The target is the UPF0235 protein VDG1235_2232 from Verrucomicrobiota: MPSSPTSQHILSVKVLPNASRSEIAGWLEDGSLKIRIQSPPQDGKANKALIAFLAKETGVSKNQISIARGETSRQKLIAFERLSSSQWQRLPRP

The starting binder is a nanobody, numbered sequentially rather than by an antibody scheme: QVQLVESGGGLAQAGGSLRLSCAASGRKLSPYTTAWFRQPPGKEREFVAAGFGSLGITYYADSVKGRFTISRDNAKNTVYLQMNSLKPEDTAVYYCAAAVLFGNTEPELFDYWGQGTQVTVSS

Here is the predicted structure of the unmutated complex.
Amino acid sequence: MPSSPTSQHILSVKVLPNASRSEIAGWLEDGSLKIRIQSPPQDGKANKALIAFLAKETGVSKNQISIARGETSRQKLIAFERLSSSQWQRLPRP
Amino acid sequence: QVQLVESGGGLAQAGGSLRLSCAASGRKLSPYTTAWFRQPPGKEREFVAAGFGSLGITYYADSVKGRFTISRDNAKNTVYLQMNSLKPEDTAVYYCAAAVLFGNTEPELFDYWGQGTQVTVSS
């Protein structure tokens, strides 16, 4: 992972689809953020909803967020472009 | 909750070596980013080295590349900084830090911090 010239940050998440509402459900012991998503488990729909949810929670735009690993897995690595400390601080502390 | 405690600081001569340790308790560090920062006298805290958890990647500030090595012993839940070819400019308080985010060396994005250990390098 690159240093100060790069703006990319990686977050490990665990996604629980088919939830009654989208919400952060806490931090797991492995450093993953557990996220419930109000969307069917079909990977394309849940992934779009996850990106939209993370954009809203952090204040970054959707085009700053991508799935670096695990597109078809509930365990994913999410990449953020240009994530500031104030945007990070919108999430619950680990 | 994670608690970090640094040790292994002290006095060294230029050209010498020291090995810093950062023992963690409360949670296993293996999936986390771990990093060393330092604060030289009268200066702001600066990045030294990072290990990016499950990504298996290490990264170093230019000023320490080739001289310092970050490593980890998961069984002891401990992170190390091997410091070789020490220079007087390496004099600083060294801090261990941990984060859930990977890829960034900004101190504001680190979630857990130790209290620091002094390293002094004389000419």

All structures and binding outcomes here are computed predictions, not measurements.

## Step 1: Y59Q, V100W, N104A, T105G

In the binder's CDR3 loop, Val100 nestles against target Trp27, Gly31, Trp88 and Pro94, Asn104 hydrogen-bonds to target His9, and Thr105 has no steady partner. Tyr59 in CDR2 grazes target Ser3. Which is predicted to bind more strongly, this variant or the starting design?

The starting design, by far. The variant cannot be placed reliably on the target. Tryptophan may be too large for the valine's niche, though the other changes could also be responsible.

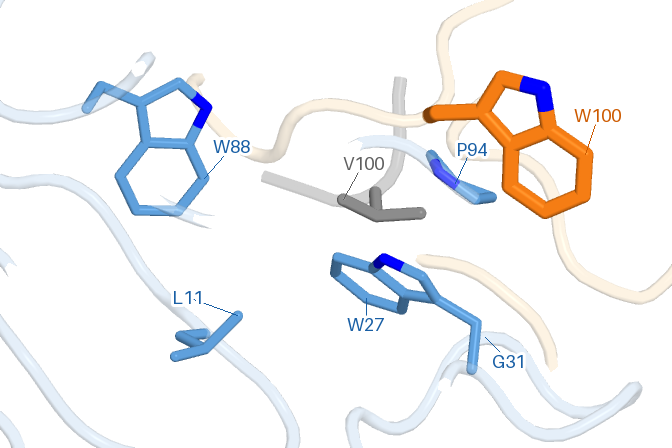
V100W, with the old side chain gray, the new one orange, and target residues including Trp27, Trp88 and Pro94 blue. Here and below, any dashes link polar atoms that lie close in one sampled model; the discussion ignores those that don't recur across predictions.

## Step 2: Y32W, Y59Q, N104G, L109V

Binder Tyr32 in CDR1 rests on target Gly31, and binder Leu109 meets target His9, Ser85 and Trp88. Do these replacements, along with those of Tyr59 and Asn104 beside target Ser3 and His9, make a better or worse predicted binder?

A much worse one, with no dependable binding orientation. Glycine might loosen CDR3 and valine might fall short of leucine's reach, but neither is tested alone.

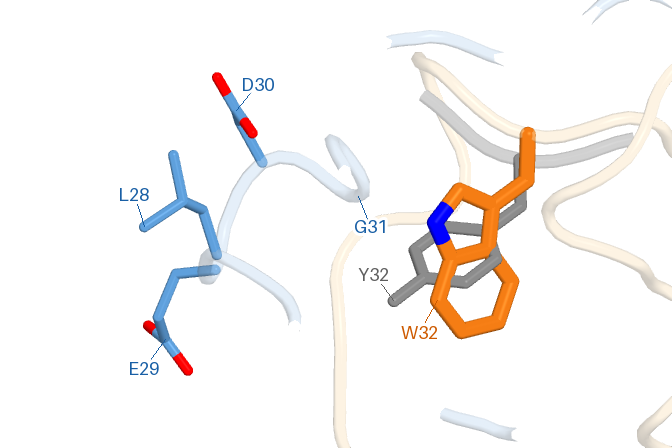
Y32W beside target Leu28, Glu29, Asp30 and Gly31.

## Step 3: G103E

Binder Gly103 lightly brushes target Met1, Thr6 and Gln8. Where does G103E rank in predicted binding against the current lead, still the starting design?

Far below it. No trustworthy structure emerges to explain why. Glutamate may bring its charge into a confined spot beside the target's strand, where it is poorly accommodated.

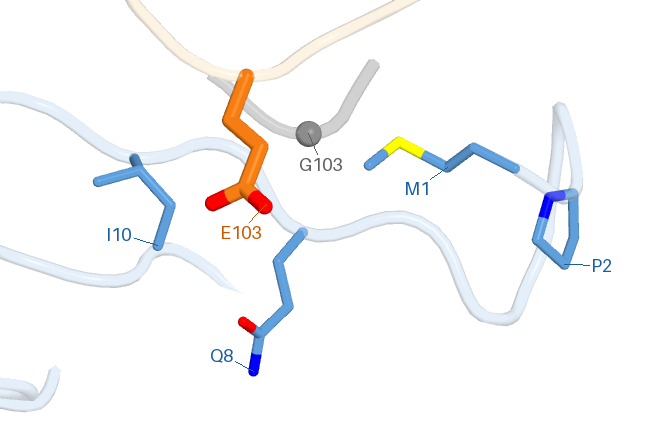
G103E near target Met1, Pro2, Gln8 and Ile10.

## Step 4: L101F, N104A

Binder Leu101 sits among target His9, Leu11, Leu83 and Trp88, while binder Asn104 bonds to that same histidine. Is the variant expected to be a weaker or stronger partner?

Much weaker, and its position on the target is uncertain. A rigid phenyl ring may not fit the leucine's largely hydrophobic pocket, and alanine cannot make asparagine's side-chain hydrogen bond. Either could matter.

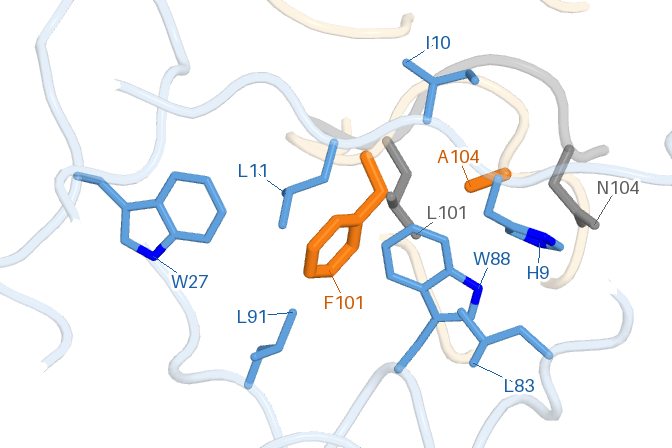
L101F and N104A with target residues including His9, Leu11, Leu83 and Trp88.

## Step 5: R27N, P31L, Y32S, L55I

In CDR1, Arg27, Pro31 and Tyr32 lie against target Glu29, Asp30 and Gly31 respectively. Binder Leu55 skims target Met1 and Leu77. Would these changes be expected to loosen or tighten the binder's hold?

They would probably loosen it greatly. The model settles on no convincing complex. Replacing so much of CDR1 may strip its support from this target loop, but no single change can be blamed.

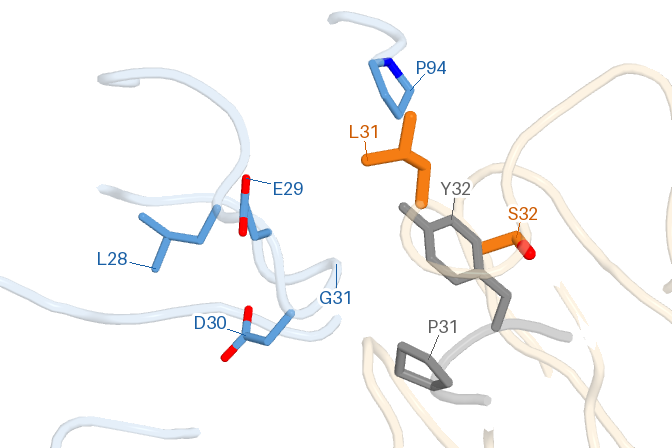
Y32S and P31L near target Glu29, Asp30, Gly31 and Pro94.

## Step 6: P31N

Binder Pro31 leans on target Asp30. With asparagine there, would the modelled binder hold on more firmly?

Yes, and P31N becomes the current lead. Asn31 contacts target Ser12, Asp30 and Gly31, hydrogen-bonds to target Asp30 and Ser32, and pairs backbone to backbone with Asp30. Unlike proline, asparagine can donate hydrogen bonds from both backbone and side chain, which plausibly suits this polar loop.

Elsewhere, binder Asp111 gains a salt bridge to target Arg93 and binder Phe52 meets target Leu77, while binder Leu109 trades target His9 and Trp88 for Gln89.

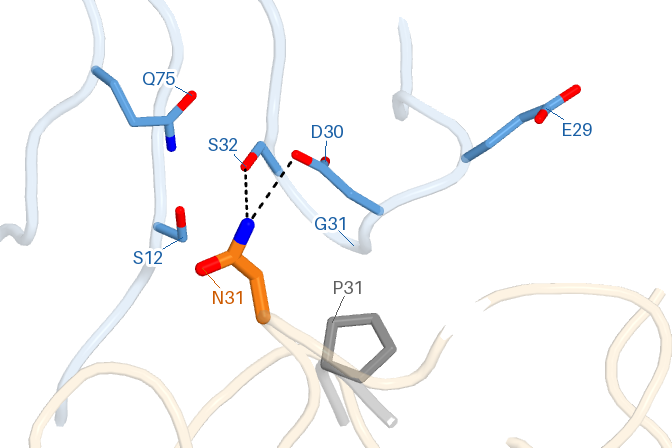
P31N with target Ser12, Asp30, Gly31 and Ser32.

## Step 7: S30T, Y32I, V100S, Y112N

Binder Tyr32 now bonds to the backbone of target Glu29 and covers Asp30 and Gly31. Binder Val100 occupies its tryptophan-lined niche, while Ser30 and Tyr112 just reach target Asp30 and Pro94 respectively. Which binds more strongly in the prediction, the variant or the current lead?

The current lead, by a wide margin. The variant has no reliable pose. Losing an aromatic ring and putting polar serine into a hydrophobic site are both plausible causes.

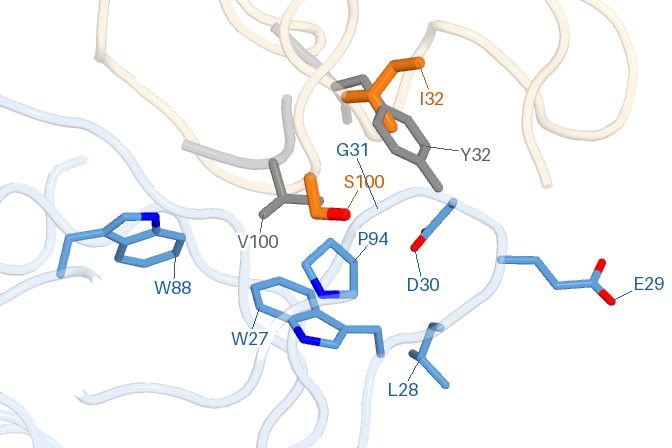
V100S and Y32I laid onto the earlier design's pose, near target Trp27, Glu29, Gly31 and Trp88.

## Step 8: Y32K, T105L

Binder Tyr32 lies along the target's Glu29 to Gly31 stretch, and binder Thr105 now touches target Pro5. Do lysine and leucine make the predicted binder better or worse?

Far worse, with no clear docking arrangement. Lysine might seem a natural partner for an acidic loop, but charge may not replace tyrosine's shape and hydrogen bond. T105L could also contribute.

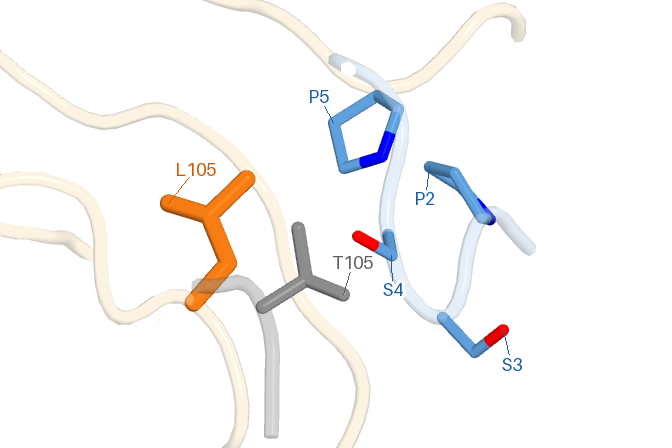
T105L laid onto the earlier design's pose, beside target Pro2, Ser3, Ser4 and Pro5.

## Step 9: F102L, G103N

Binder Phe102 presses against target Ile10, and their backbones share a hydrogen bond. Binder Gly103 only grazes target Pro5, Thr6, Gln8 and His9. How does the variant's computed binding rank against the current lead?

Above it, so both changes join P31N. Leu102 keeps both interactions with Ile10, and Asn103 adds a hydrogen bond to the backbone of target Gln8. Binder Leu109 regains target His9 and Trp88, although Asn31 loses its bonds to target Asp30.

The added bond may secure CDR3 along the target's strand, where a short, neutral amide could fit better than glutamate. The changes are not tested separately.

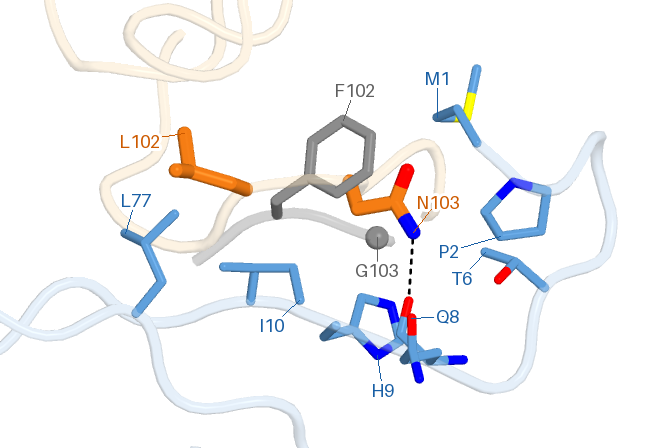
G103N and F102L along target Gln8, His9 and Ile10.

## Step 10: N104T, L109F

Binder Asn104 rests on target His9, and binder Leu109 on target His9, Ser85 and Trp88. Is this variant a weaker or stronger partner in the model?

Apparently neither, so the current lead stays. Phe109 extends to target Leu83 and Ser84, but Thr104 hardly reaches His9, and binder Leu101 loses contact with Leu83. The gains and losses may cancel.

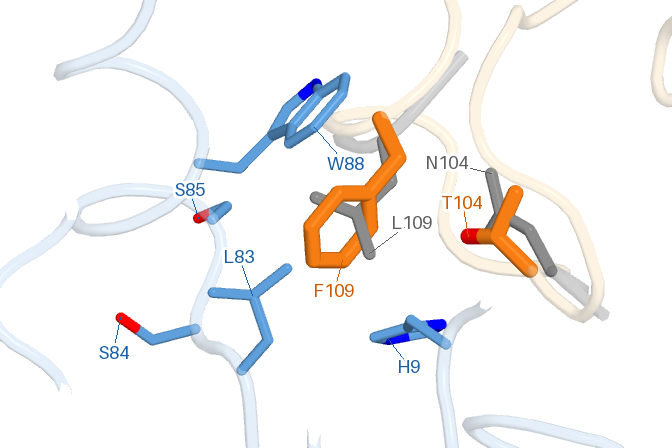
L109F and N104T with target His9, Leu83, Ser84, Ser85 and Trp88.

## Step 11: V100N

Binder Val100 still sits against target Trp27, Gly31, Trp88 and Pro94. Would asparagine tighten or loosen the predicted hold?

It would loosen it severely, leaving no credible pose. Asparagine is close to valine in size, so this lone change points to polarity: the amide probably gives up water without finding good partners among the target's rings.

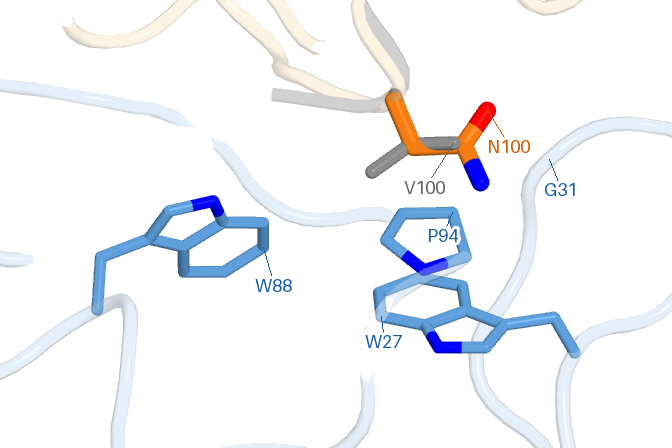
V100N laid onto the earlier design's pose, among target Trp27, Gly31, Trp88 and Pro94.

## Step 12: Y59Q, T105A

In the current lead, Tyr59 lies against target Met1 and Ser3 and bonds to the backbone of Ser4. Binder Thr105 brushes target Ser4 and Thr6. With both replaced, would the binder be expected to grip more firmly?

No, far less firmly. Neither new residue keeps a steady contact, and binder Tyr32 loses its bond to target Glu29. The tyrosine at 59 may help anchor the target's N-terminal segment, though it is never changed alone.

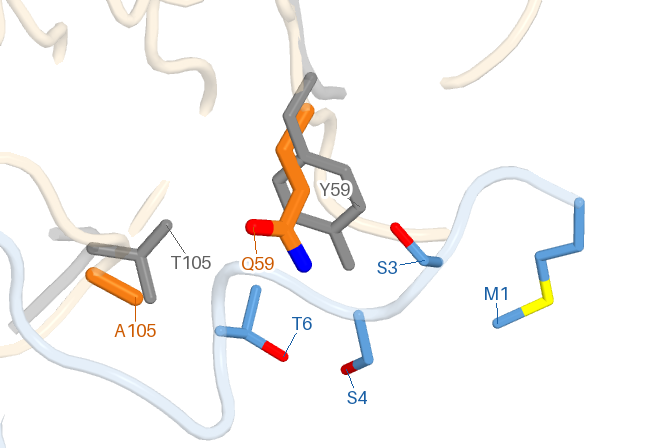
Y59Q and T105A near target Met1, Ser3, Ser4 and Thr6.

## Step 13: L102W, N103R, D111F, Y112H

Binder Leu102 and Asn103 bond to the target backbone at Ile10 and Gln8. Binder Asp111 touches target Pro94, whose backbone bonds to binder Tyr112. Which has the stronger predicted binding, the variant or the current lead?

The current lead, by a long way. Trp102 adds contact with target Leu77, and Phe111 with target Trp88 and Arg93, but the binder shifts. Arg103 bonds to Gln8, yet the bonds to the target backbone at Gln8, Glu29 and Pro94 disappear. Added bulk may disrupt the alignment they need.

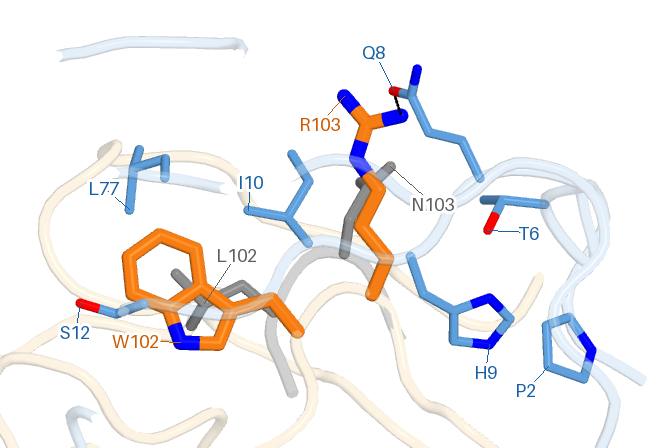
N103R and L102W with target Gln8, His9, Ile10 and Leu77.

## Step 14: L109S

Binder Leu109 covers target His9, Ser85 and Trp88. Does serine give a better or worse binder in the prediction?

A far worse one. Ser109 makes no lasting contact, and a new hydrogen bond from the backbone of binder Ser54 to target Arg69 does not compensate. Since phenylalanine is tolerated, the site seems to need a sizeable hydrophobic side chain.

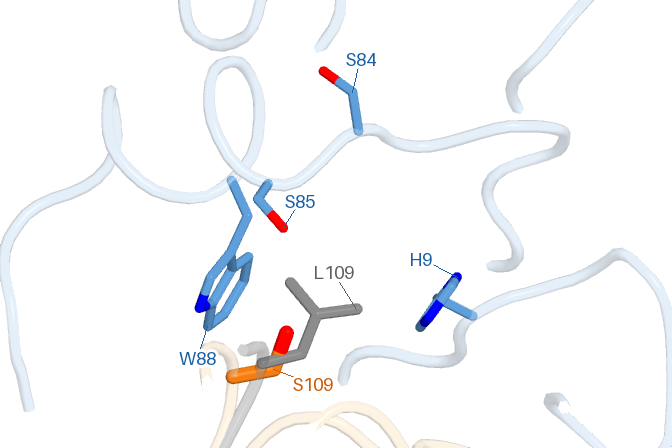
L109S beside target His9, Ser84, Ser85 and Trp88.

## Step 15: T33E, S54L, N104T, L109F

Binder Thr33 has no steady contact, and Ser54 grazes target Arg69. Binder Asn104 and Leu109 share target His9, with the leucine also on Ser85 and Trp88. Where does this variant rank against the current lead in predicted binding?

Above it, and all four changes are carried forward. Phe109 again spreads onto target Leu83 and Ser84, while Thr104 skims His9. Leu54 lightly touches target Ser12, Arg69 and Leu77, and Glu33 finds no steady partner.

N104T with L109F is neutral in step 10, so T33E, S54L or both apparently tip the balance, perhaps together with that pair. The contacts do not show how.

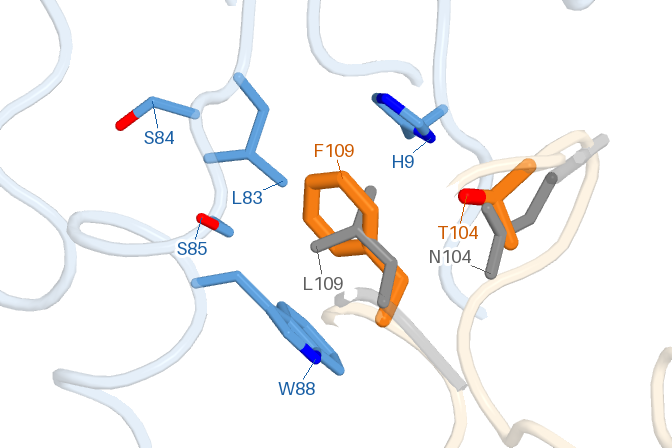
L109F and N104T against target His9, Leu83, Ser84, Ser85 and Trp88.

## Step 16: R27Y, L55N

Binder Arg27 now only brushes target Leu28 and Glu29, while binder Leu55 rests on target Ile10. Is the variant predicted to be a weaker or stronger partner?

Weaker, so the current lead stands. Tyr27 has no stable contact, and Asn55 leaves Ile10, merely grazing target Arg69. Losing that hydrophobic pairing is a plausible cause, though R27Y may share the blame.

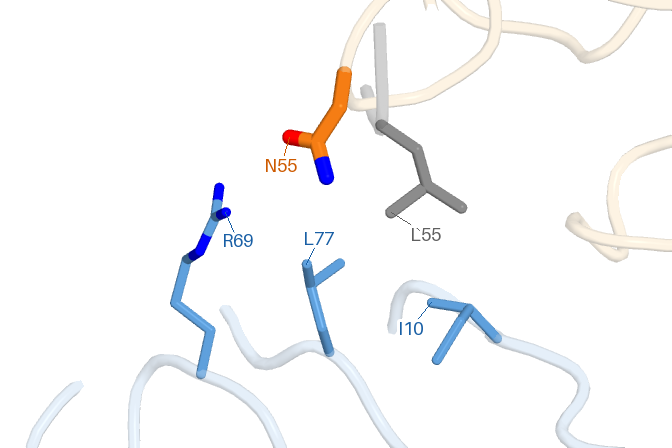
L55N near target Ile10, Arg69 and Leu77.

## Step 17: V100Q, L101I, T105D, E108S

Binder Val100 and Leu101 occupy the hydrophobic patch around target Leu11, Trp27 and Trp88. Binder Thr105 has no steady partner, and Glu108 touches target Ser85. Would these changes loosen or tighten the modelled hold?

They would loosen it greatly. Ile101 keeps leucine's contacts, Asp105 reaches target Pro2, and Ser108 bonds to Ser85. However, Gln100 loses target Gly31, and binder Tyr32 and Tyr112 lose their bonds to the target backbone. A polar residue at 100 is again a suspect, though not isolated here.

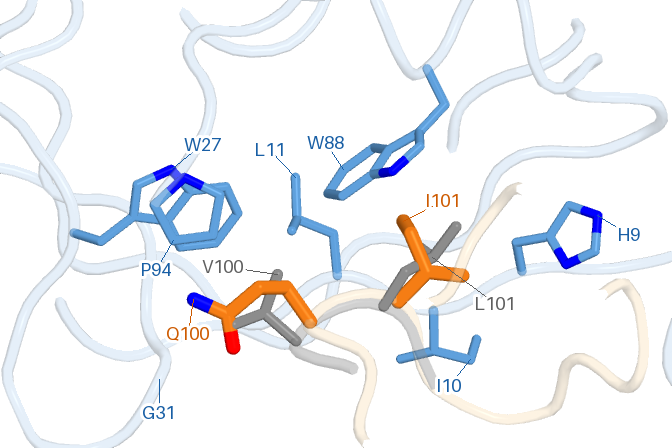
V100Q and L101I among target Leu11, Trp27, Gly31, Trp88 and Pro94.

## What does this target want from a binder?

The best design comes from step 15 and is predicted to bind far better than the start. It carries P31N, T33E, S54L, F102L, G103N, N104T and L109F: QVQLVESGGGLAQAGGSLRLSCAASGRKLSNYETAWFRQPPGKEREFVAAGFGLLGITYYADSVKGRFTISRDNAKNTVYLQMNSLKPEDTAVYYCAAAVLLNTTEPEFFDYWGQGTQVTVSS

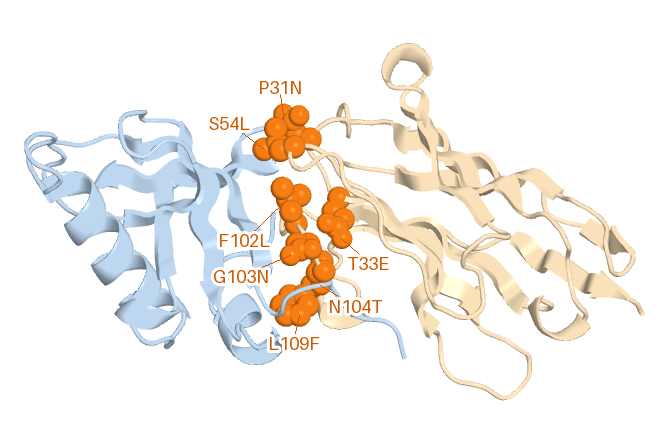
The whole final complex, with the target pale blue, the binder pale orange, and side chains that differ from the start as orange spheres.

The predictions favor a closely fitted hydrophobic CDR3 around target Trp88: compact valine at binder position 100, leucine at 101, and leucine or phenylalanine at 109. Alongside it, they favor hydrogen bonds to the target's backbone, from binder Leu102 to Ile10, Asn103 to Gln8, Tyr32 to Glu29 and Tyr112 to Pro94.

Asparagine is preferred over proline at binder position 31. Keeping binder Leu55, Tyr59 and Asp111, which forms a salt bridge with target Arg93, also looks sensible, though that evidence comes from combined changes.

The clearest things to avoid are polar side chains at 100 or 109 and glutamate at 103. Combinations that replace Tyr32 or put larger aromatic residues at 100 to 102 also fare poorly. Extra contact seems to help little when it costs the bonds to the target's backbone.